# Reading a minibinder's interface, one side chain at a time

Our target is a bacterial Pleckstrin homology domain-containing protein.

Target sequence: MGLLDGLLGHGSDLSADEVDRQLAGVLAPGESVRVAFKVIRDLMIFTDRRLILVDRQGMTGRKVEYLTVPYRAITSFSVETAGSFDMDSELKIWVSGRPDPIQRTLKRGADILGIQQAIAGSLK

Starting minibinder: SKKFVYAFFYILNVVDEFGLSEEEFKKLVEEAERKYGKEYKEFVDAMKAVLKFQFSDGYLVRFN

A model of the two together, with the target as the first chain:
Amino acid sequence: MGLLDGLLGHGSDLSADEVDRQLAGVLAPGESVRVAFKVIRDLMIFTDRRLILVDRQGMTGRKVEYLTVPYRAITSFSVETAGSFDMDSELKIWVSGRPDPIQRTLKRGADILGIQQAIAGSLK
Amino acid sequence: SKKFVYAFFYILNVVDEFGLSEEEFKKLVEEAERKYGKEYKEFVDAMKAVLKFQFSDGYLVRFN
């Protein structure tokens, strides 16, 4: 029995209990994911309600931290580039009640426009 | 769809937990497309999205 057959059988017919143990199980009833991207091992997930930052710490099967940032708590954001898409960029997101911004280096080749549009579309 | 979102994150978790290299997972995606691309298109599409998501920093996946 190959890994592919196991993935297909399990992933195509997930139970409610298995959904609760998986990343998608962090979502509230009726919450939908709109976009996501990954920086190194951290996931940035934008839903119809909030930004979820997933900090995947240590080795496989260890700790995973989920930080929820309601969109109304985002006060500003910036993307600083070196003048072209083939250079690294710095993403900063300021959150009400936090002294320092959430900061991530976006390596060249990242979808900078898509990321900016996702954050901007969330700031209503 | 909800099914795509669940499949995507399930596959992502497995790839991460098993420590699959890009080359290893790409071969699985190719096999899945060949064997199951018609019957399980949404699941195979999720595998393709995970391939790019996991192994490309800042690759944005849209879910609508």

The structures here are computed, so take every effect on binding as a prediction drawn from them, with nothing measured.

## The first helix and the loops

We begin with L12D, in the binder's first helix, and the calculation suggests roughly unchanged binding. Leu12 rests against the target's Leu43, whereas aspartate forms salt bridges with the target's Lys38 and Arg56. Nearby, the binder's Tyr6, Phe9 and Tyr10 each give up some packing, so the new charge pairs may only repay what is lost. The starting design remains our incumbent, the design to beat.

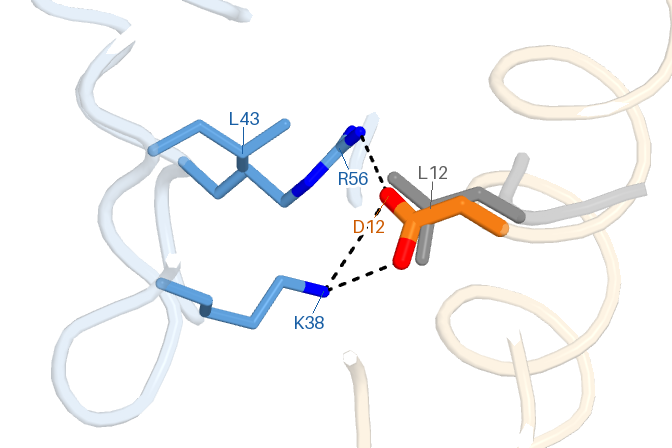
L12D, with the old side chain in gray, the new one in orange, and the target's Lys38, Leu43 and Arg56 in blue. Throughout, dashed lines are the polar contacts of just the one model drawn; only those that persist from model to model count as bonds in the text.

Now take Y40F, in the loop between the second and third helices: it weakens predicted affinity. Tyr40 lies against the target's Leu8 and Ser12, and with phenylalanine the binder cannot be placed reliably. Only a hydroxyl has gone, which suggests that the ring's polar tip matters, though we cannot see how. We keep tyrosine.

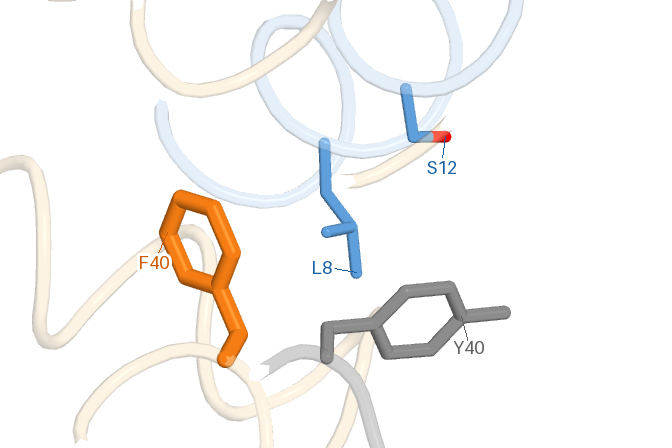
Y40F laid onto the earlier design's pose, beside the target's Leu8 and Ser12.

By the model's reckoning, the next variant, V5T, is a far stronger binder than the incumbent. Val5, in the first helix, only grazes the target's Val33, while threonine settles against the target's Gln22. The binder's Lys3, Tyr6 and Phe9 also pick up the target's Leu14, Gly11 and Val33, respectively. Threonine keeps valine's branched shape but trades a methyl for a hydroxyl, which may suit a polar neighbor and help the helix seat itself. We carry V5T forward.

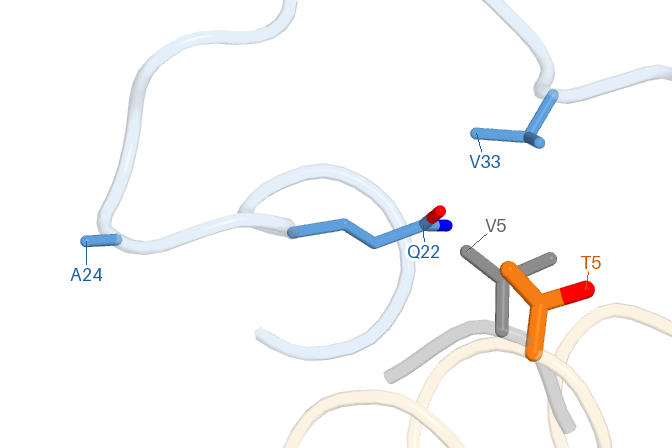
V5T with the target's Gln22, Ala24 and Val33.

Against this target, L60F is predicted to be strongly unfavorable. Leu60, in the binder's C-terminal loop, nestles against the target's Val35 and Ile115. The phenylalanine variant yields no trustworthy arrangement, perhaps because a rigid ring is too large for the space between that strand and helix. Leucine stays.

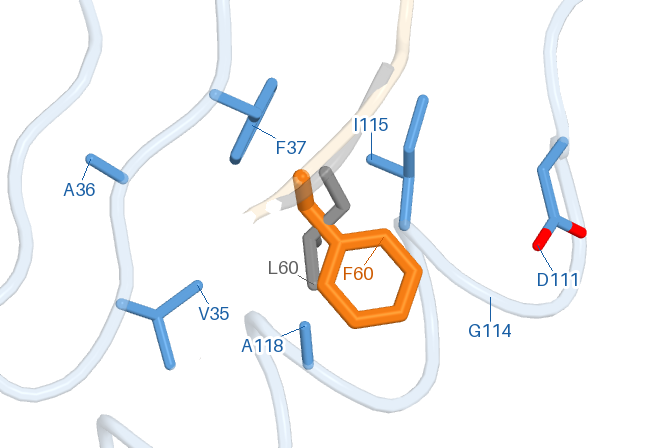
L60F among target residues including Val35, Phe37, Asp111 and Ile115.

## Along the first and second helices

We evaluate E31F, in the second helix, and this design is expected to bind more weakly than the incumbent. Glutamate and phenylalanine both touch the target's Leu4, so the ring finds no new partner. Meanwhile the first helix loses contacts with the target's Gly11 and Leu14, which may outweigh gains elsewhere. We keep Glu31.

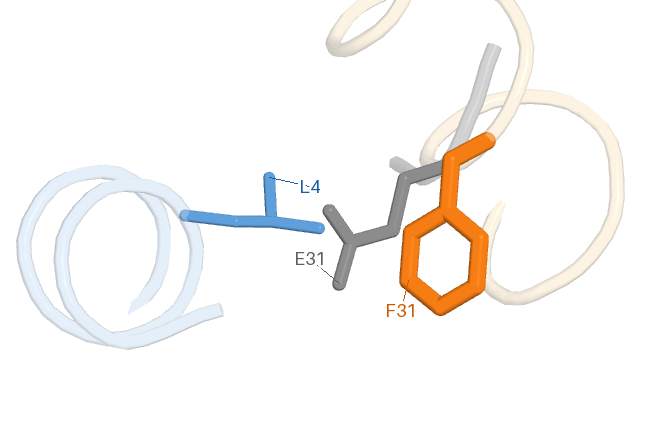
E31F beside the target's Leu4.

Modeling L12M, back in the first helix, suggests poorer binding. In the incumbent, Leu12 just brushes the target's Leu43 and Arg56. Methionine meets that Leu43 more fully, but the binder's Lys3 comes off the target's Leu14, and the binder's Tyr6 changes partners. As with aspartate here, a local gain seems to cost packing along the helix. Leucine stays.

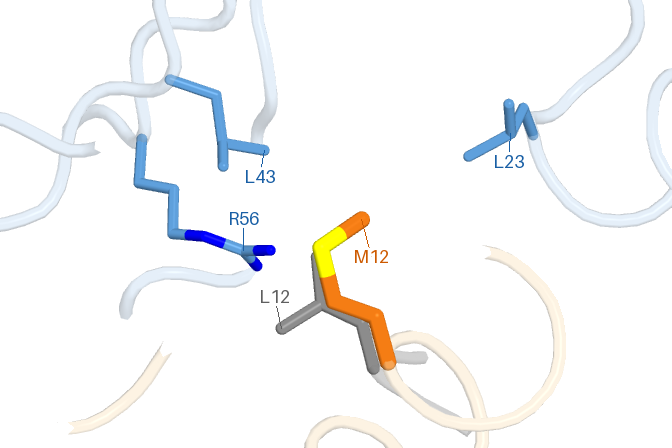
L12M with the target's Leu23, Leu43 and Arg56.

## The third helix and the C-terminal loop

Consider F63M, near the binder's end: it lowers predicted affinity. Phe63 covers the target from Val33 through Ala36. Methionine preserves the backbone hydrogen bond to the target's Arg34 but no longer reaches its Val35 or Ala36, and polar links to the target's Lys38 and Arg56 vanish elsewhere. A broad ring probably covers this strand better than a slender chain, and we retain it.

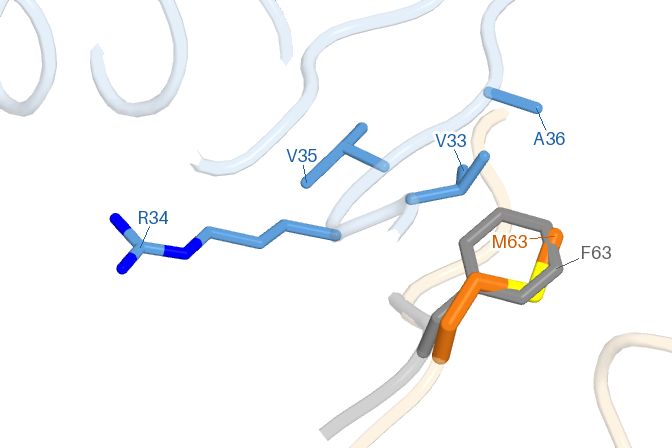
F63M alongside the target's Val33, Arg34, Val35 and Ala36.

In the model's estimate, R62H, one position earlier, makes a stronger binder than the incumbent. Arginine and histidine both lean on the target's Val35. Elsewhere, the binder's Asp16 gains packing against the target's Arg56, and the binder's Leu60 exchanges the target's Ile115 for Phe37. The compact ring may let the loop settle differently, but the contacts offer no clear explanation. R62H joins V5T in the incumbent.

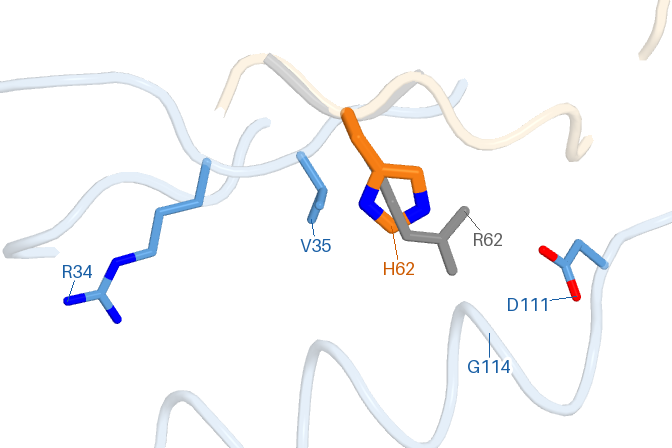
R62H with the target's Arg34, Val35, Asp111 and Gly114.

For Q54E, in the third helix, the prediction is favorable. Gln54 makes a hydrogen bond to the target's Arg56, and glutamate turns that into a salt bridge. Notice how little the shape changes: the likely benefit is a negative charge placed where the side chain already reaches a positive one. We carry Q54E forward too.

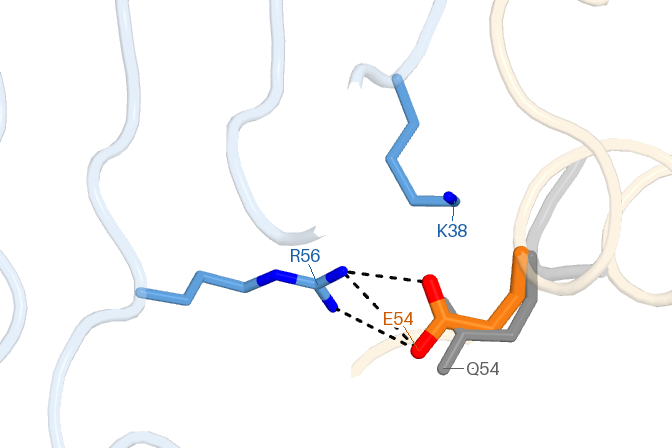
Q54E beside the target's Lys38 and Arg56.

We evaluate D57A, in the loop just beyond, and the variant is predicted to bind far more weakly than the incumbent. Asp57 pairs with the target's Lys38, touches its Val39 and hydrogen-bonds to the backbone of its Ile40. Alanine does none of this, merely skimming the target's Lys107 and Ala110. The carboxylate appears to pin this loop in place, so aspartate stays.

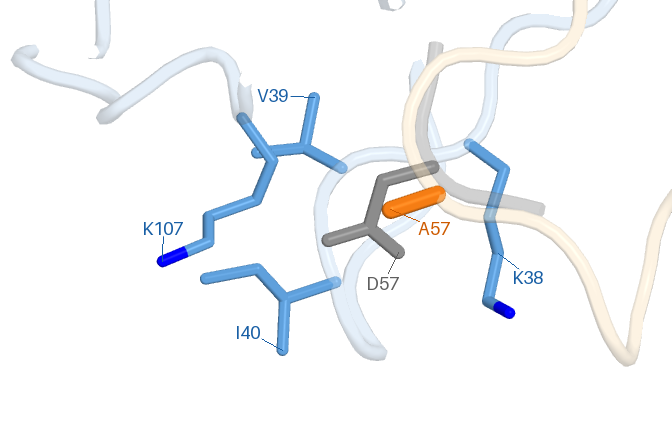
D57A with the target's Lys38, Val39, Ile40 and Lys107.

The calculation for F53S points to much poorer binding. From the third helix, Phe53 spreads across the target's Ala36, Phe37, Lys38 and Leu43. Serine scarcely reaches that lysine, and the binder's Asp57 loses its salt bridge to it. A small polar group presumably leaves the strand surface uncovered. We keep phenylalanine.

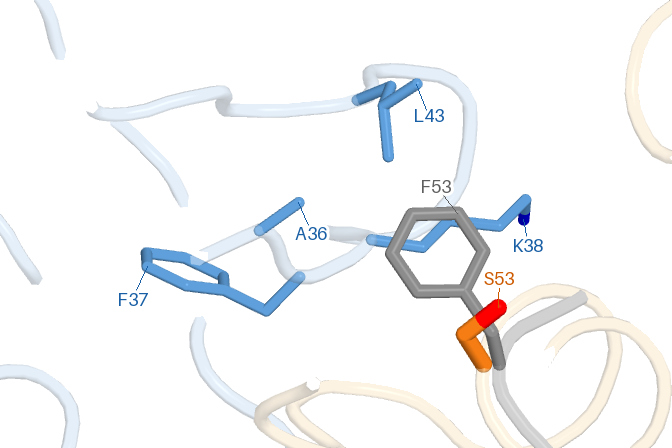
F53S facing the target's Ala36, Phe37, Lys38 and Leu43.

## The target's N-terminal helix and strand edge

Now take Y40F again, on the present incumbent: it sharply weakens predicted affinity. Tyr40 still sits against the target's Leu8 and Ser12, and removing its hydroxyl again leaves the binder's placement uncertain. Seeing this in two backgrounds strengthens the case for tyrosine, although the mechanism remains unexplained. The incumbent stands.

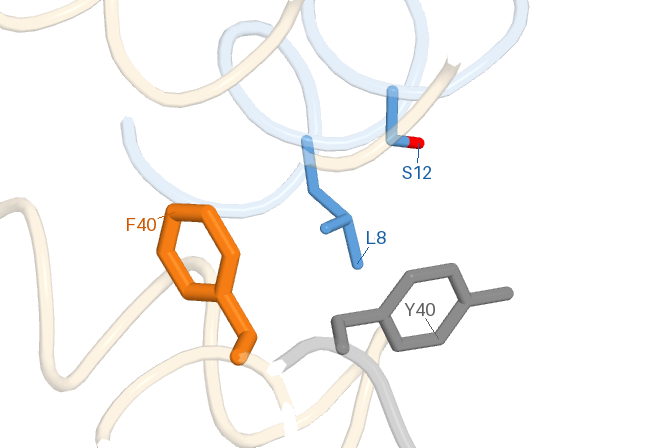
Y40F overlaid on the incumbent's pose, with the target's Leu8 and Ser12.

By the model's reckoning, V61F, in the C-terminal loop, is a weaker binder than the incumbent. Either residue makes the same backbone hydrogen bond with the target's Ala36. Although some contacts appear elsewhere, the binder's Asp16 loses its salt bridge to the target's Arg56, and the binder's Asp57 loses its bridge to the target's Lys38 and its packing with Val39. The ring may disturb the fit indirectly. Valine stays.

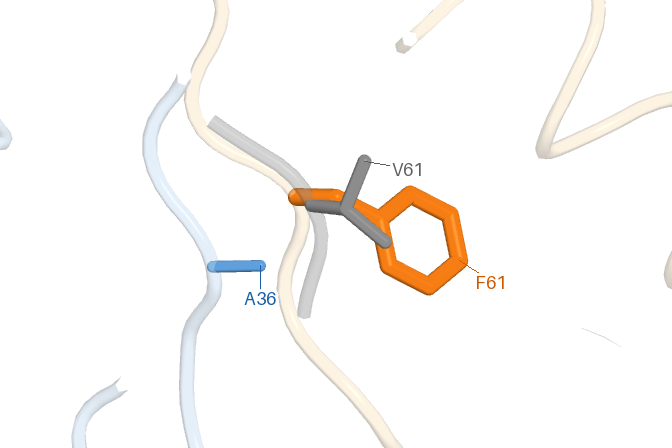
V61F beside the target's Ala36.

For A7H, in the first helix, the prediction is strongly unfavorable. Ala7 makes only glancing contact with the target's Gly11, and with histidine the model finds no dependable complex. A light contact need not mean spare room: these helices may lie too close to admit a ring. We keep alanine.

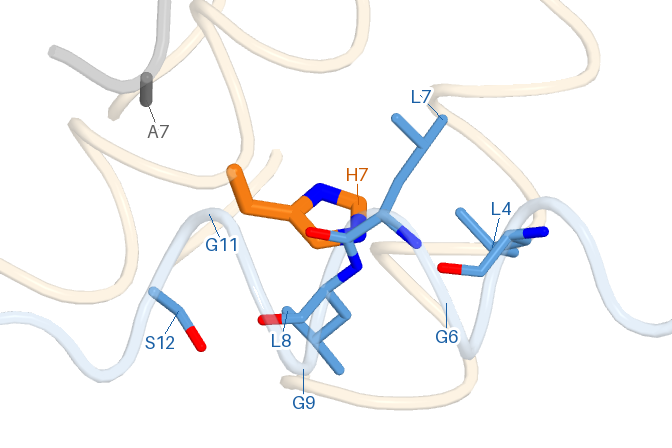
A7H laid onto the earlier design's pose, near target residues including Leu7, Leu8, Gly11 and Ser12.

We evaluate L28Y, in the second helix, and this design is expected to bind far more weakly than the incumbent. Leu28 meets the target's Leu3, a natural nonpolar pairing. Tyrosine loses it and only brushes the target's His10, while the bridge from the binder's Asp16 to the target's Arg56 breaks. The larger, more polar side chain may shift how the partners sit together. Leucine stays.

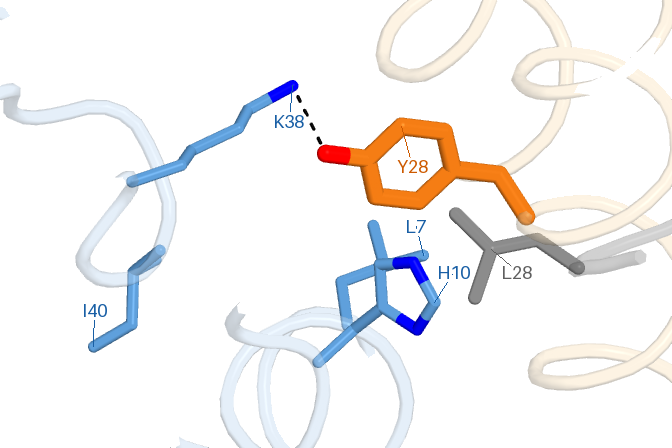
L28Y, with the old binder laid onto the new pose and the target's Leu7, His10, Lys38 and Ile40 drawn.

Modeling V61Y suggests much poorer binding. The loop's backbone hydrogen bond to the target's Ala36 survives, and the binder's Tyr59 even adds one to the target's Lys38. But as with phenylalanine, the binder loses the bridge from its Asp16 to the target's Arg56 and the contact from its Asp57 to the target's Val39. Aromatic bulk seems unwelcome here, though the contacts do not explain why tyrosine fares worse. We retain valine.

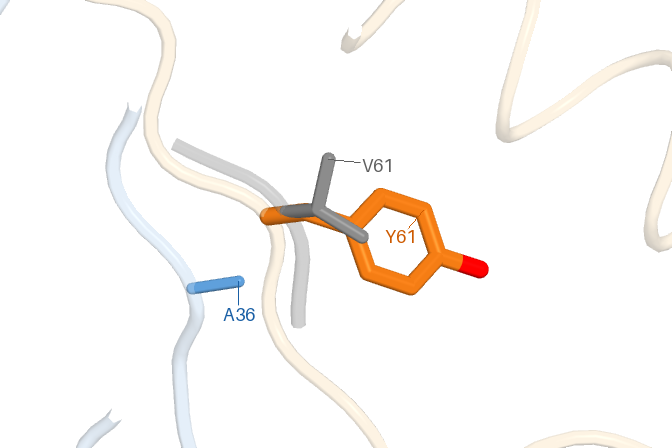
V61Y beside the target's Ala36.

## What this target wants

The best design overall is V5T+R62H+Q54E. Its interface is modeled with confidence, and it is predicted to bind far better than the start.

Its sequence: SKKFTYAFFYILNVVDEFGLSEEEFKKLVEEAERKYGKEYKEFVDAMKAVLKFEFSDGYLVHFN

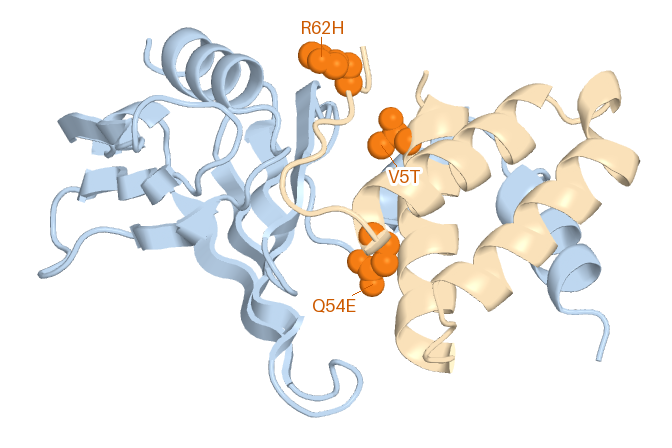
The whole complex, with the target in pale blue, the binder in pale orange and the side chains of V5T+R62H+Q54E as orange spheres.

So what do the predictions favor? Over the target's strands, they favor broad rings at binder positions 53 and 63, leucine at 60 and histidine over arginine at 62. Valine at 61 supplies backbone pairing without extra bulk. Facing the target's basic Lys38, Arg41 and Arg56, they favor a binder carrying Asp16, Glu54 and Asp57. Placement matters, since an added acid at binder position 12 brings no predicted gain.

Against the target's N-terminal helix, the preferred binder has a small Ala7, a nonpolar Leu28 and Tyr40 with its hydroxyl intact. Threonine is strongly preferred to valine at binder position 5, although in the best design it rests on the target's Val33, so its earlier contact with the target's Gln22 may not be the whole reason.

The predictions argue against trimming the binder's Phe53 or Asp57, against methionine at 12 or 63, and against the rings tried at 7, 28, 31, 60 and 61. They favor side chains that suit their own neighbors while leaving the rest of the interface well seated.